Biochemist: What surface does this minibinder cover on its target, an Immunity protein 63 domain-containing protein from Actinomycetes?

The target: MLDLTTLDLDGIATALSDQEHYEHRRLVNPETGEIVFWTADGGIDGHHPVDLDELDMDLIAIDPLPSHVWYQDMADFADGISDEQAQRRLARAIRSRGAFRRFRDELYEEYPQLMPAWHAFRDSRALRRAVEWLVDHQLVTEADAELYLAVHPTPTLP

The starting binder: GYEEFLRRLHRKFGQRGPLIFKKFAWQEGVDIIFDPDYTDLDEEELEEAMREIIEKFKDYLKENGYDDILDYLQ

Structural biologist: The binder's first two helices cover the strands around target F37 and a nearby glycine-rich loop. Helix 2 continues toward target T14 and R122, and the following loop lies along target R97 to R104. All structures and binding outcomes here are predictions, with no measurements behind them.

Biochemist: Each step mutates the template, the best design so far. What does D35->L + D40->E do to the starting binder?

Structural biologist: Predicted affinity is about the same, so the template stays. In the binder's loop, L35 only grazes target Q19, and position 40 trades its salt bridge with target R101 for hydrogen bonds to R97 and G98. The pose shifts, and gains elsewhere may offset losses.

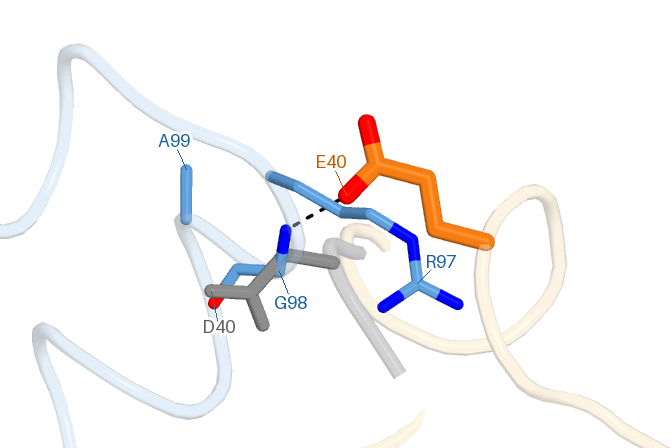
D40->E near target R97 and G98, with the old binder laid onto the new pose (old side chain gray, new orange, target residues blue). These views use one predicted model apiece and draw its polar contacts as dashes; only those that persist from model to model count as bonds in the text.

Biochemist: And Q15->I + F34->H?

Structural biologist: The pair is predicted to diminish binding sharply, leaving no reliable pose. In helix 2, Q15 rests against target V36 and F37 and hydrogen-bonds to the backbone of F37 and I44. An isoleucine side chain cannot make those bonds. That is the likelier cause, as binder F34 has no lasting target contact.

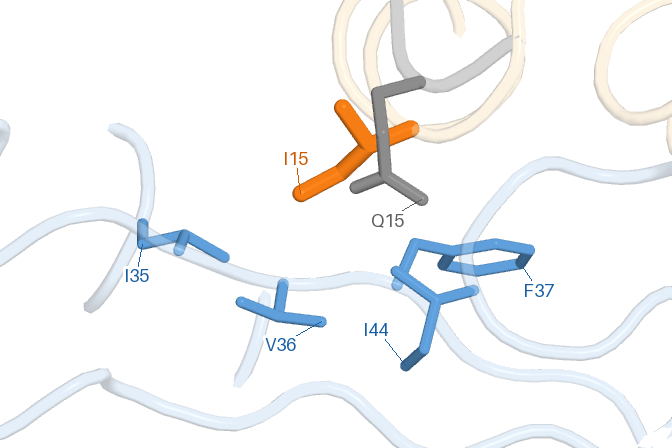
Q15->I beside target V36, F37 and I44.

Biochemist: How about R7->A + R11->L + W26->N + P36->R?

Structural biologist: Predicted affinity is far lower, and the binder cannot be placed with confidence. W26 in helix 2 spreads its ring across target T14, S17, W70, R122 and A126. A small, polar asparagine would plausibly leave that patch uncovered, though the other mutations may contribute.

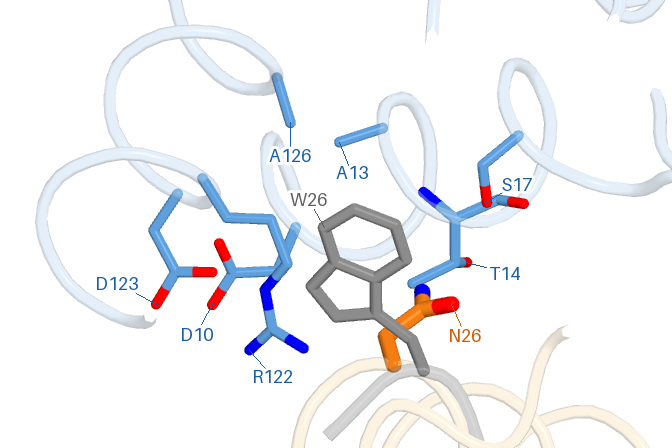
W26->N laid onto the template's pose, near target T14, S17, R122 and A126.

Biochemist: What comes of R7->H + Q15->L + D35->H + L41->Q?

Structural biologist: It badly underperforms in silico, with no dependable pose. The binder again loses its hydrogen-bonding amide at 15, along with the loop leucine that lies against target R101. The effects cannot be separated.

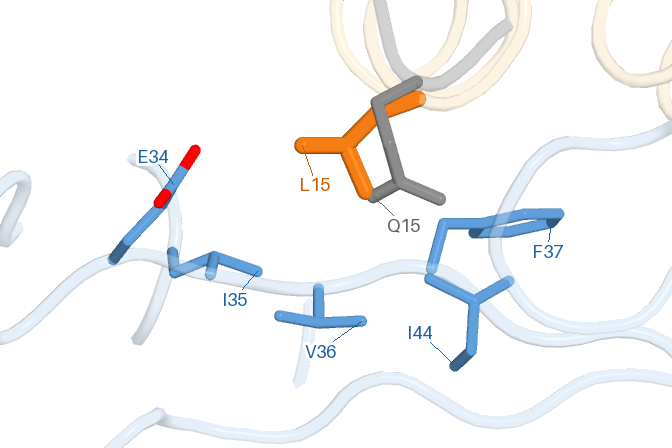
Q15->L beside target V36, F37 and I44.

Biochemist: And I32->R alone?

Structural biologist: It is predicted to boost binding and enters the template. The loop isoleucine touches only target F100. Arginine keeps that contact, reaches target W70, and hydrogen-bonds to S67 and the backbone of S17. Its long stem and polar tip seem to suit a site where aromatic rings adjoin hydrogen-bond acceptors.

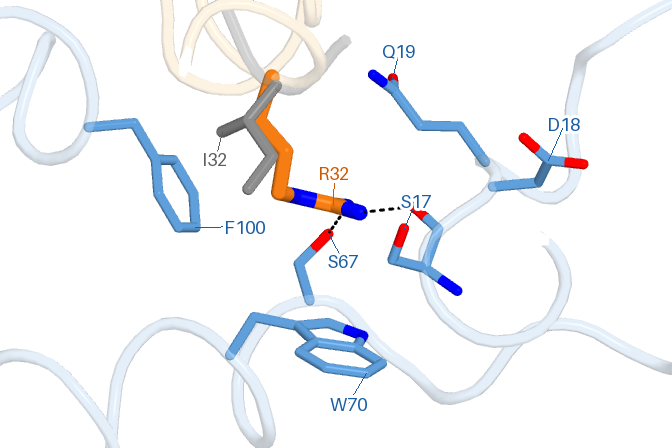
I32->R among target S17, S67, W70 and F100.

Biochemist: What does Y38->L do?

Structural biologist: The predicted effect is neutral, and it is not kept. This loop position loses target S67 but retains F100 and a backbone-to-backbone hydrogen bond with G98, so the tyrosine ring appears dispensable.

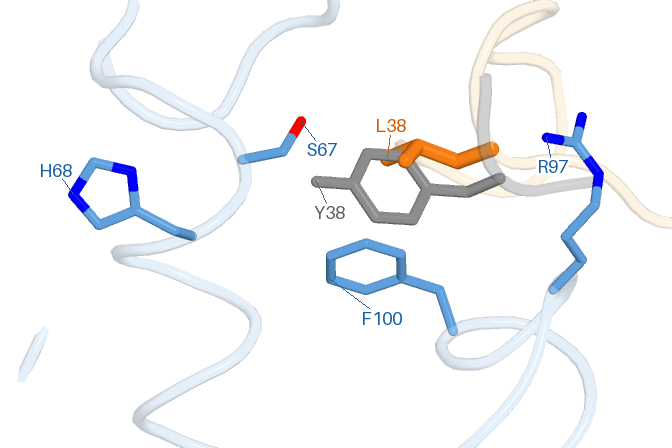
Y38->L near target S67 and F100.

Biochemist: And K22->Q + K23->M + D35->N + T39->Y?

Structural biologist: Predicted affinity hardly moves, so the template stands. Helix 2 gives up salt bridges to target D18 and D8, but Q22 hydrogen-bonds to target R26, where lysine faced a like charge. The pose shifts, with binder N35 meeting target F100 and binder Y39 meeting target Q19 and E20, perhaps in compensation.

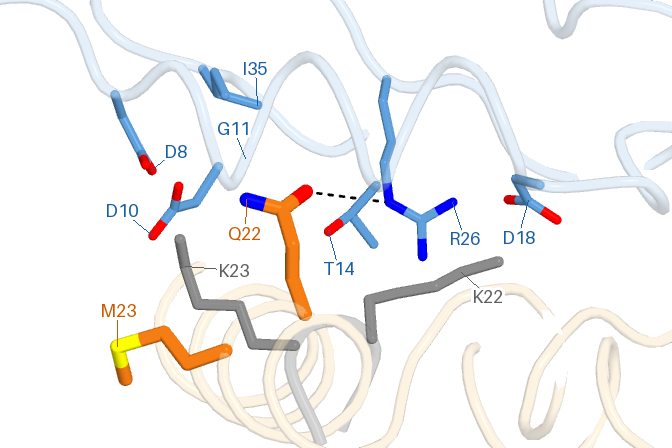
K22->Q + K23->M near target D8, D18 and R26.

Biochemist: How does Y2->H + P18->M + W26->R + R32->L fare?

Structural biologist: The predicted effect is strongly negative. Binder R26 abandons the tryptophan's broad patch for a salt bridge with target D10, apparently a poor trade. Binder L32 still touches target W70 and F100 but loses arginine's hydrogen bonds. Position 18 stays on target F37, while position 2 moves from target Y22 to E20.

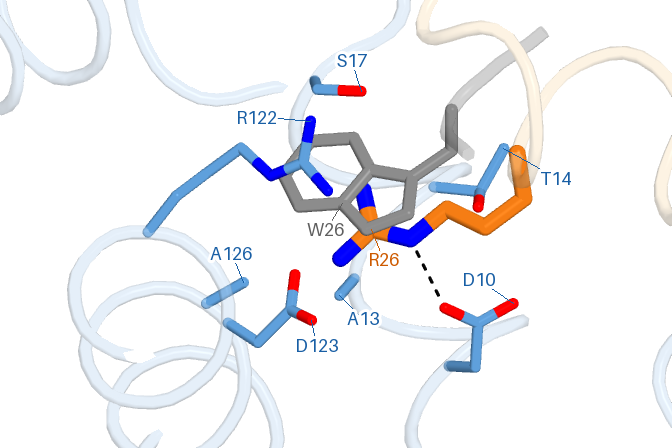
W26->R near target D10, T14 and R122.

Biochemist: What about R11->K?

Structural biologist: Predicted binding is essentially unchanged, and the template keeps arginine. This helix 1 position hydrogen-bonds to target H47 through its backbone, which lysine does equally well.

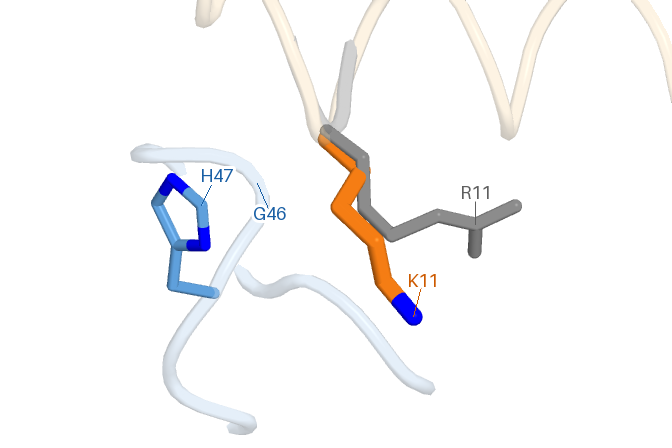
R11->K beside target G46 and H47.

Biochemist: And R11->S + E28->L?

Structural biologist: It ties with the template in silico and is set aside. Even serine keeps the backbone bond to target H47. In helix 2, L28 loses a salt bridge to target R104 but retains its backbone bond there, suggesting that bridge matters little.

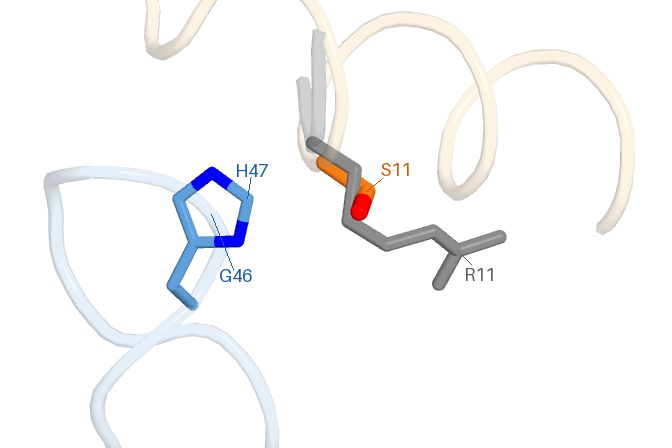
R11->S beside target G46 and H47.

Biochemist: What happens with W26->H + G29->R?

Structural biologist: This step is expected to reduce affinity. The binder adopts a different pose, with H26 against target D8 and D10, away from the tryptophan's patch, and loop residue R29 without a steady partner. Histidine may be too small and polar to hold helix 2 in place.

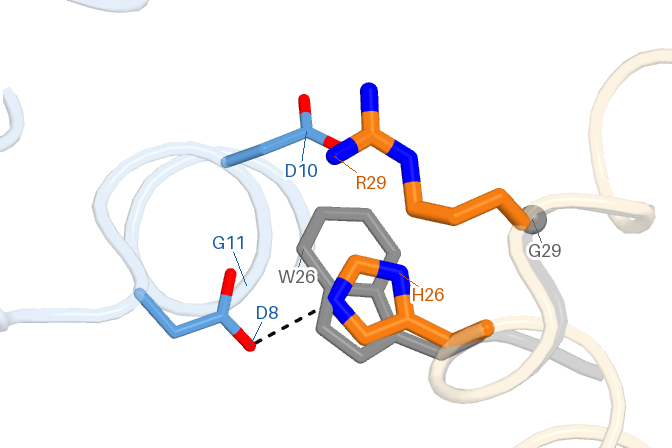
W26->H + G29->R with target D8, D10 and G11, the old binder laid onto the new pose.

Biochemist: And W26->F + D31->L?

Structural biologist: Predicted affinity is higher, making this the template. Binder F26 loses target W70 and a hydrogen bond to D123, yet still covers T14, S17, R122 and A126. In the loop, L31 settles against target S17 and D18, where aspartate made only glancing contact. Removing a negative charge near target D18 may help, though neither mutation is tested alone.

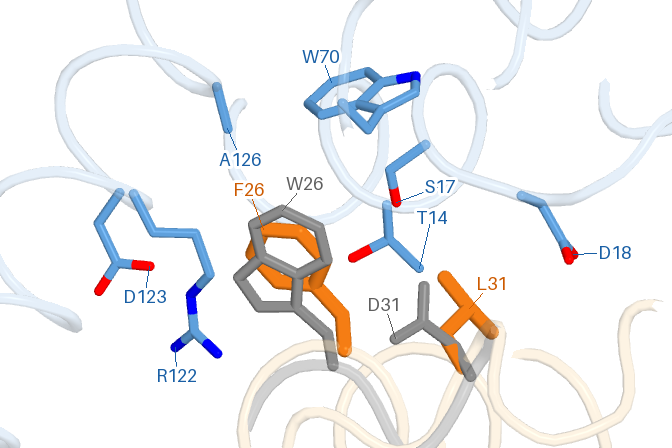
W26->F + D31->L near target T14, S17, D18 and R122.

Biochemist: What of Q15->S + P18->A + R32->L + Y38->D?

Structural biologist: Predicted affinity is level, so none is carried forward. Binder S15 keeps a hydrogen bond to the backbone of target F37, and A18 still touches that residue. Binder L32 loses arginine's hydrogen bonds but lies against target Q19, W70 and F100, while binder D38 preserves the backbone bond to target G98. Leucine's tolerance here hints that R32->L was not the main trouble when it came with W26->R.

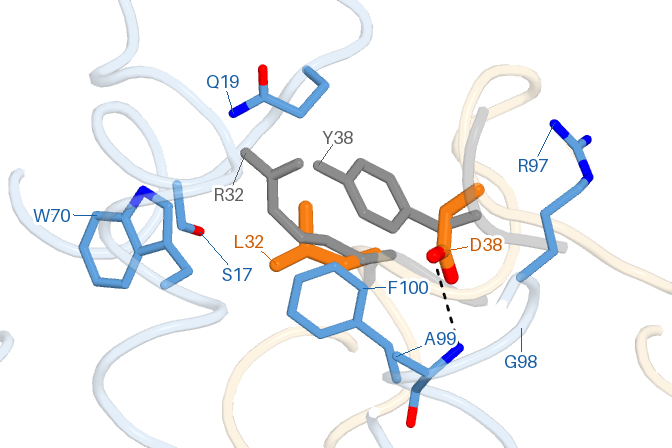
R32->L + Y38->D near target Q19, W70, G98 and F100.

Biochemist: And R11->Y + F26->Y + R32->Y + P36->S?

Structural biologist: That is expected to reduce affinity greatly, and no trustworthy pose emerges. An added hydroxyl at binder position 26 might fit poorly, or a rigid ring at 32 might crowd target F100, but the contacts do not settle it.

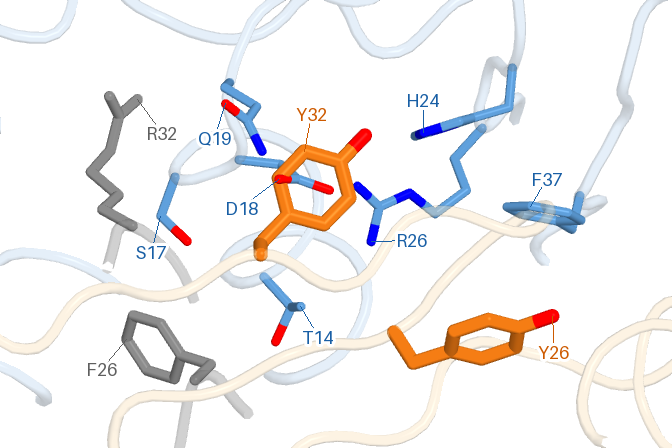
R32->Y + F26->Y laid onto the template's pose, with target T14, S17, D18 and Q19.

Biochemist: How does E3->Y + H10->F + I33->F + Y38->D compare?

Structural biologist: It outperforms the template in silico and replaces it. In helix 1, Y3 removes a negative charge near target E23, hydrogen-bonds to Q19 and lies against H21 and H24. Binder F10 gives up histidine's hydrogen bonds but covers target F37, T39 and all of G42 to G46, whose glycines plausibly let a flat ring come close. Binder F33 spans target R101 and R104, and binder D38 gains hydrogen bonds to target Y71 and the F100 backbone. No single mutation can take the credit.

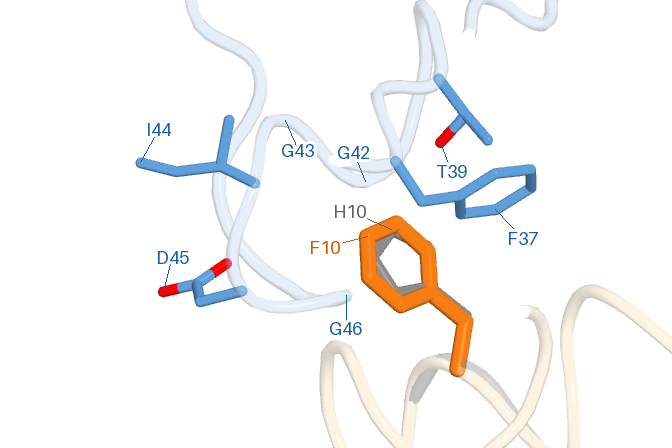
H10->F against target F37, T39 and G42 to G46.

Biochemist: And Y2->H + F10->R + E28->D + D38->L?

Structural biologist: Predicted affinity is much lower, without a credible pose. Binder R10 puts a flexible, charged chain where the ring lay, and L38 cannot make aspartate's side-chain hydrogen bonds. Leucine at 38 and a change at 28 were tolerated on an earlier template, so position 10 is the leading suspect.

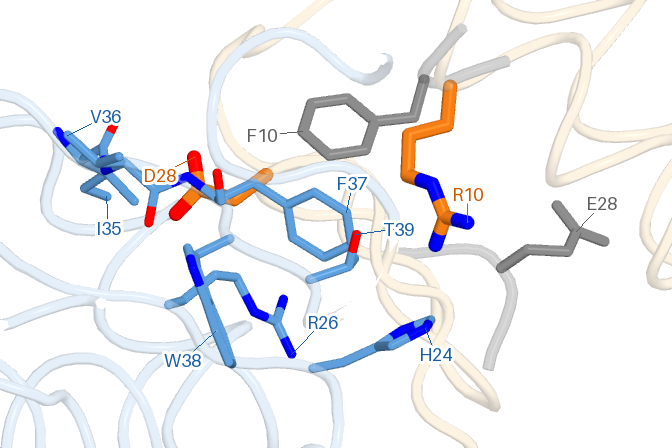
F10->R + E28->D laid onto the template's pose, with target H24, R26, F37 and T39.

Biochemist: What about Y3->S + Q15->V + Q27->D + G29->K?

Structural biologist: It is predicted to diminish binding severely, and the placement is uncertain. Valine, like isoleucine and leucine, lacks a hydrogen-bonding group at binder position 15, whereas the tolerated serine has one. Losing the Y3 ring from target H21 and H24 could also matter.

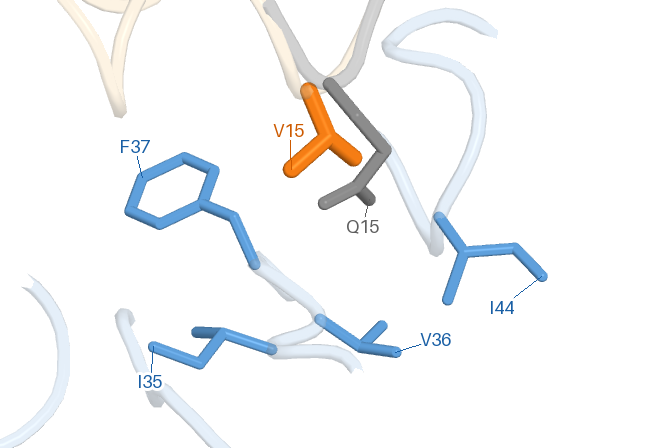
Q15->V laid onto the template's pose, near target V36, F37 and I44.

Biochemist: And P18->D + D35->N?

Structural biologist: The predicted effect is heavily negative, with no well-defined complex. P18 in helix 2 sits against target F37, as alanine and methionine also do, and burying a carboxylate there is probably costly. D35->N appeared in a neutral step, which points toward position 18 without proving it.

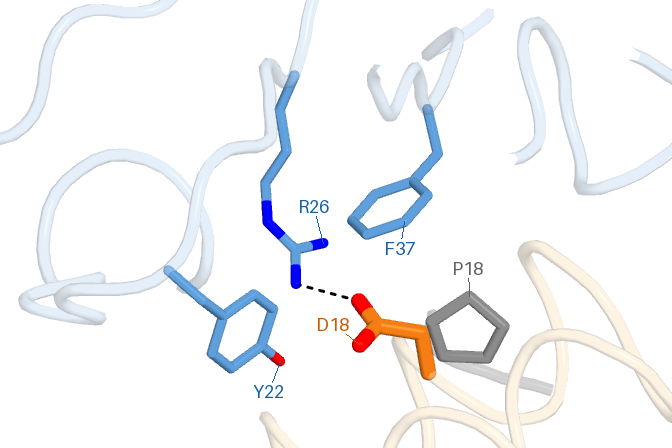
P18->D near target Y22, R26 and F37.

Biochemist: Which design is best overall?

Structural biologist: The one carrying E3->Y + H10->F + W26->F + D31->L + I32->R + I33->F + Y38->D. Its predicted affinity is far higher than the starting binder's, and its interface is confidently modelled.

Its sequence: GYYEFLRRLFRKFGQRGPLIFKKFAFQEGVLRFFDPDDTDLDEEELEEAMREIIEKFKDYLKENGYDDILDYLQ

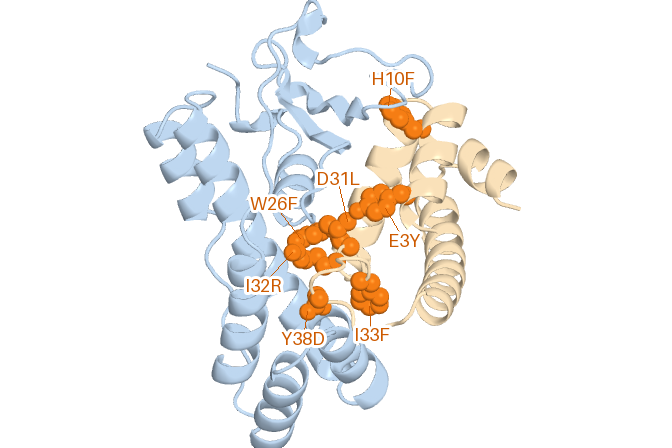
The final complex, with the target pale blue, the binder pale orange and side chains that differ from the start as orange spheres.

Biochemist: So what does this target want from a binder?

Structural biologist: Around target F37, the predictions favor phenylalanine at binder position 10, a hydrogen-bonding side chain at 15 and a small nonpolar one at 18, with tyrosine at 3 beside target H21 and H24. They favor phenylalanine or tryptophan at 26, over target T14 and R122. In the binder's loop, they favor leucine at 31, arginine at 32, phenylalanine at 33 and a preserved backbone bond from 38 to target G98, where aspartate adds polar contacts. Binder positions 11 and 28 look permissive.

They disfavor aliphatic side chains at 15, charge at 10 or 18, and more polar replacements at 26. Only the gain from arginine at 32 is isolated; the other preferences are inferred from mutations made together.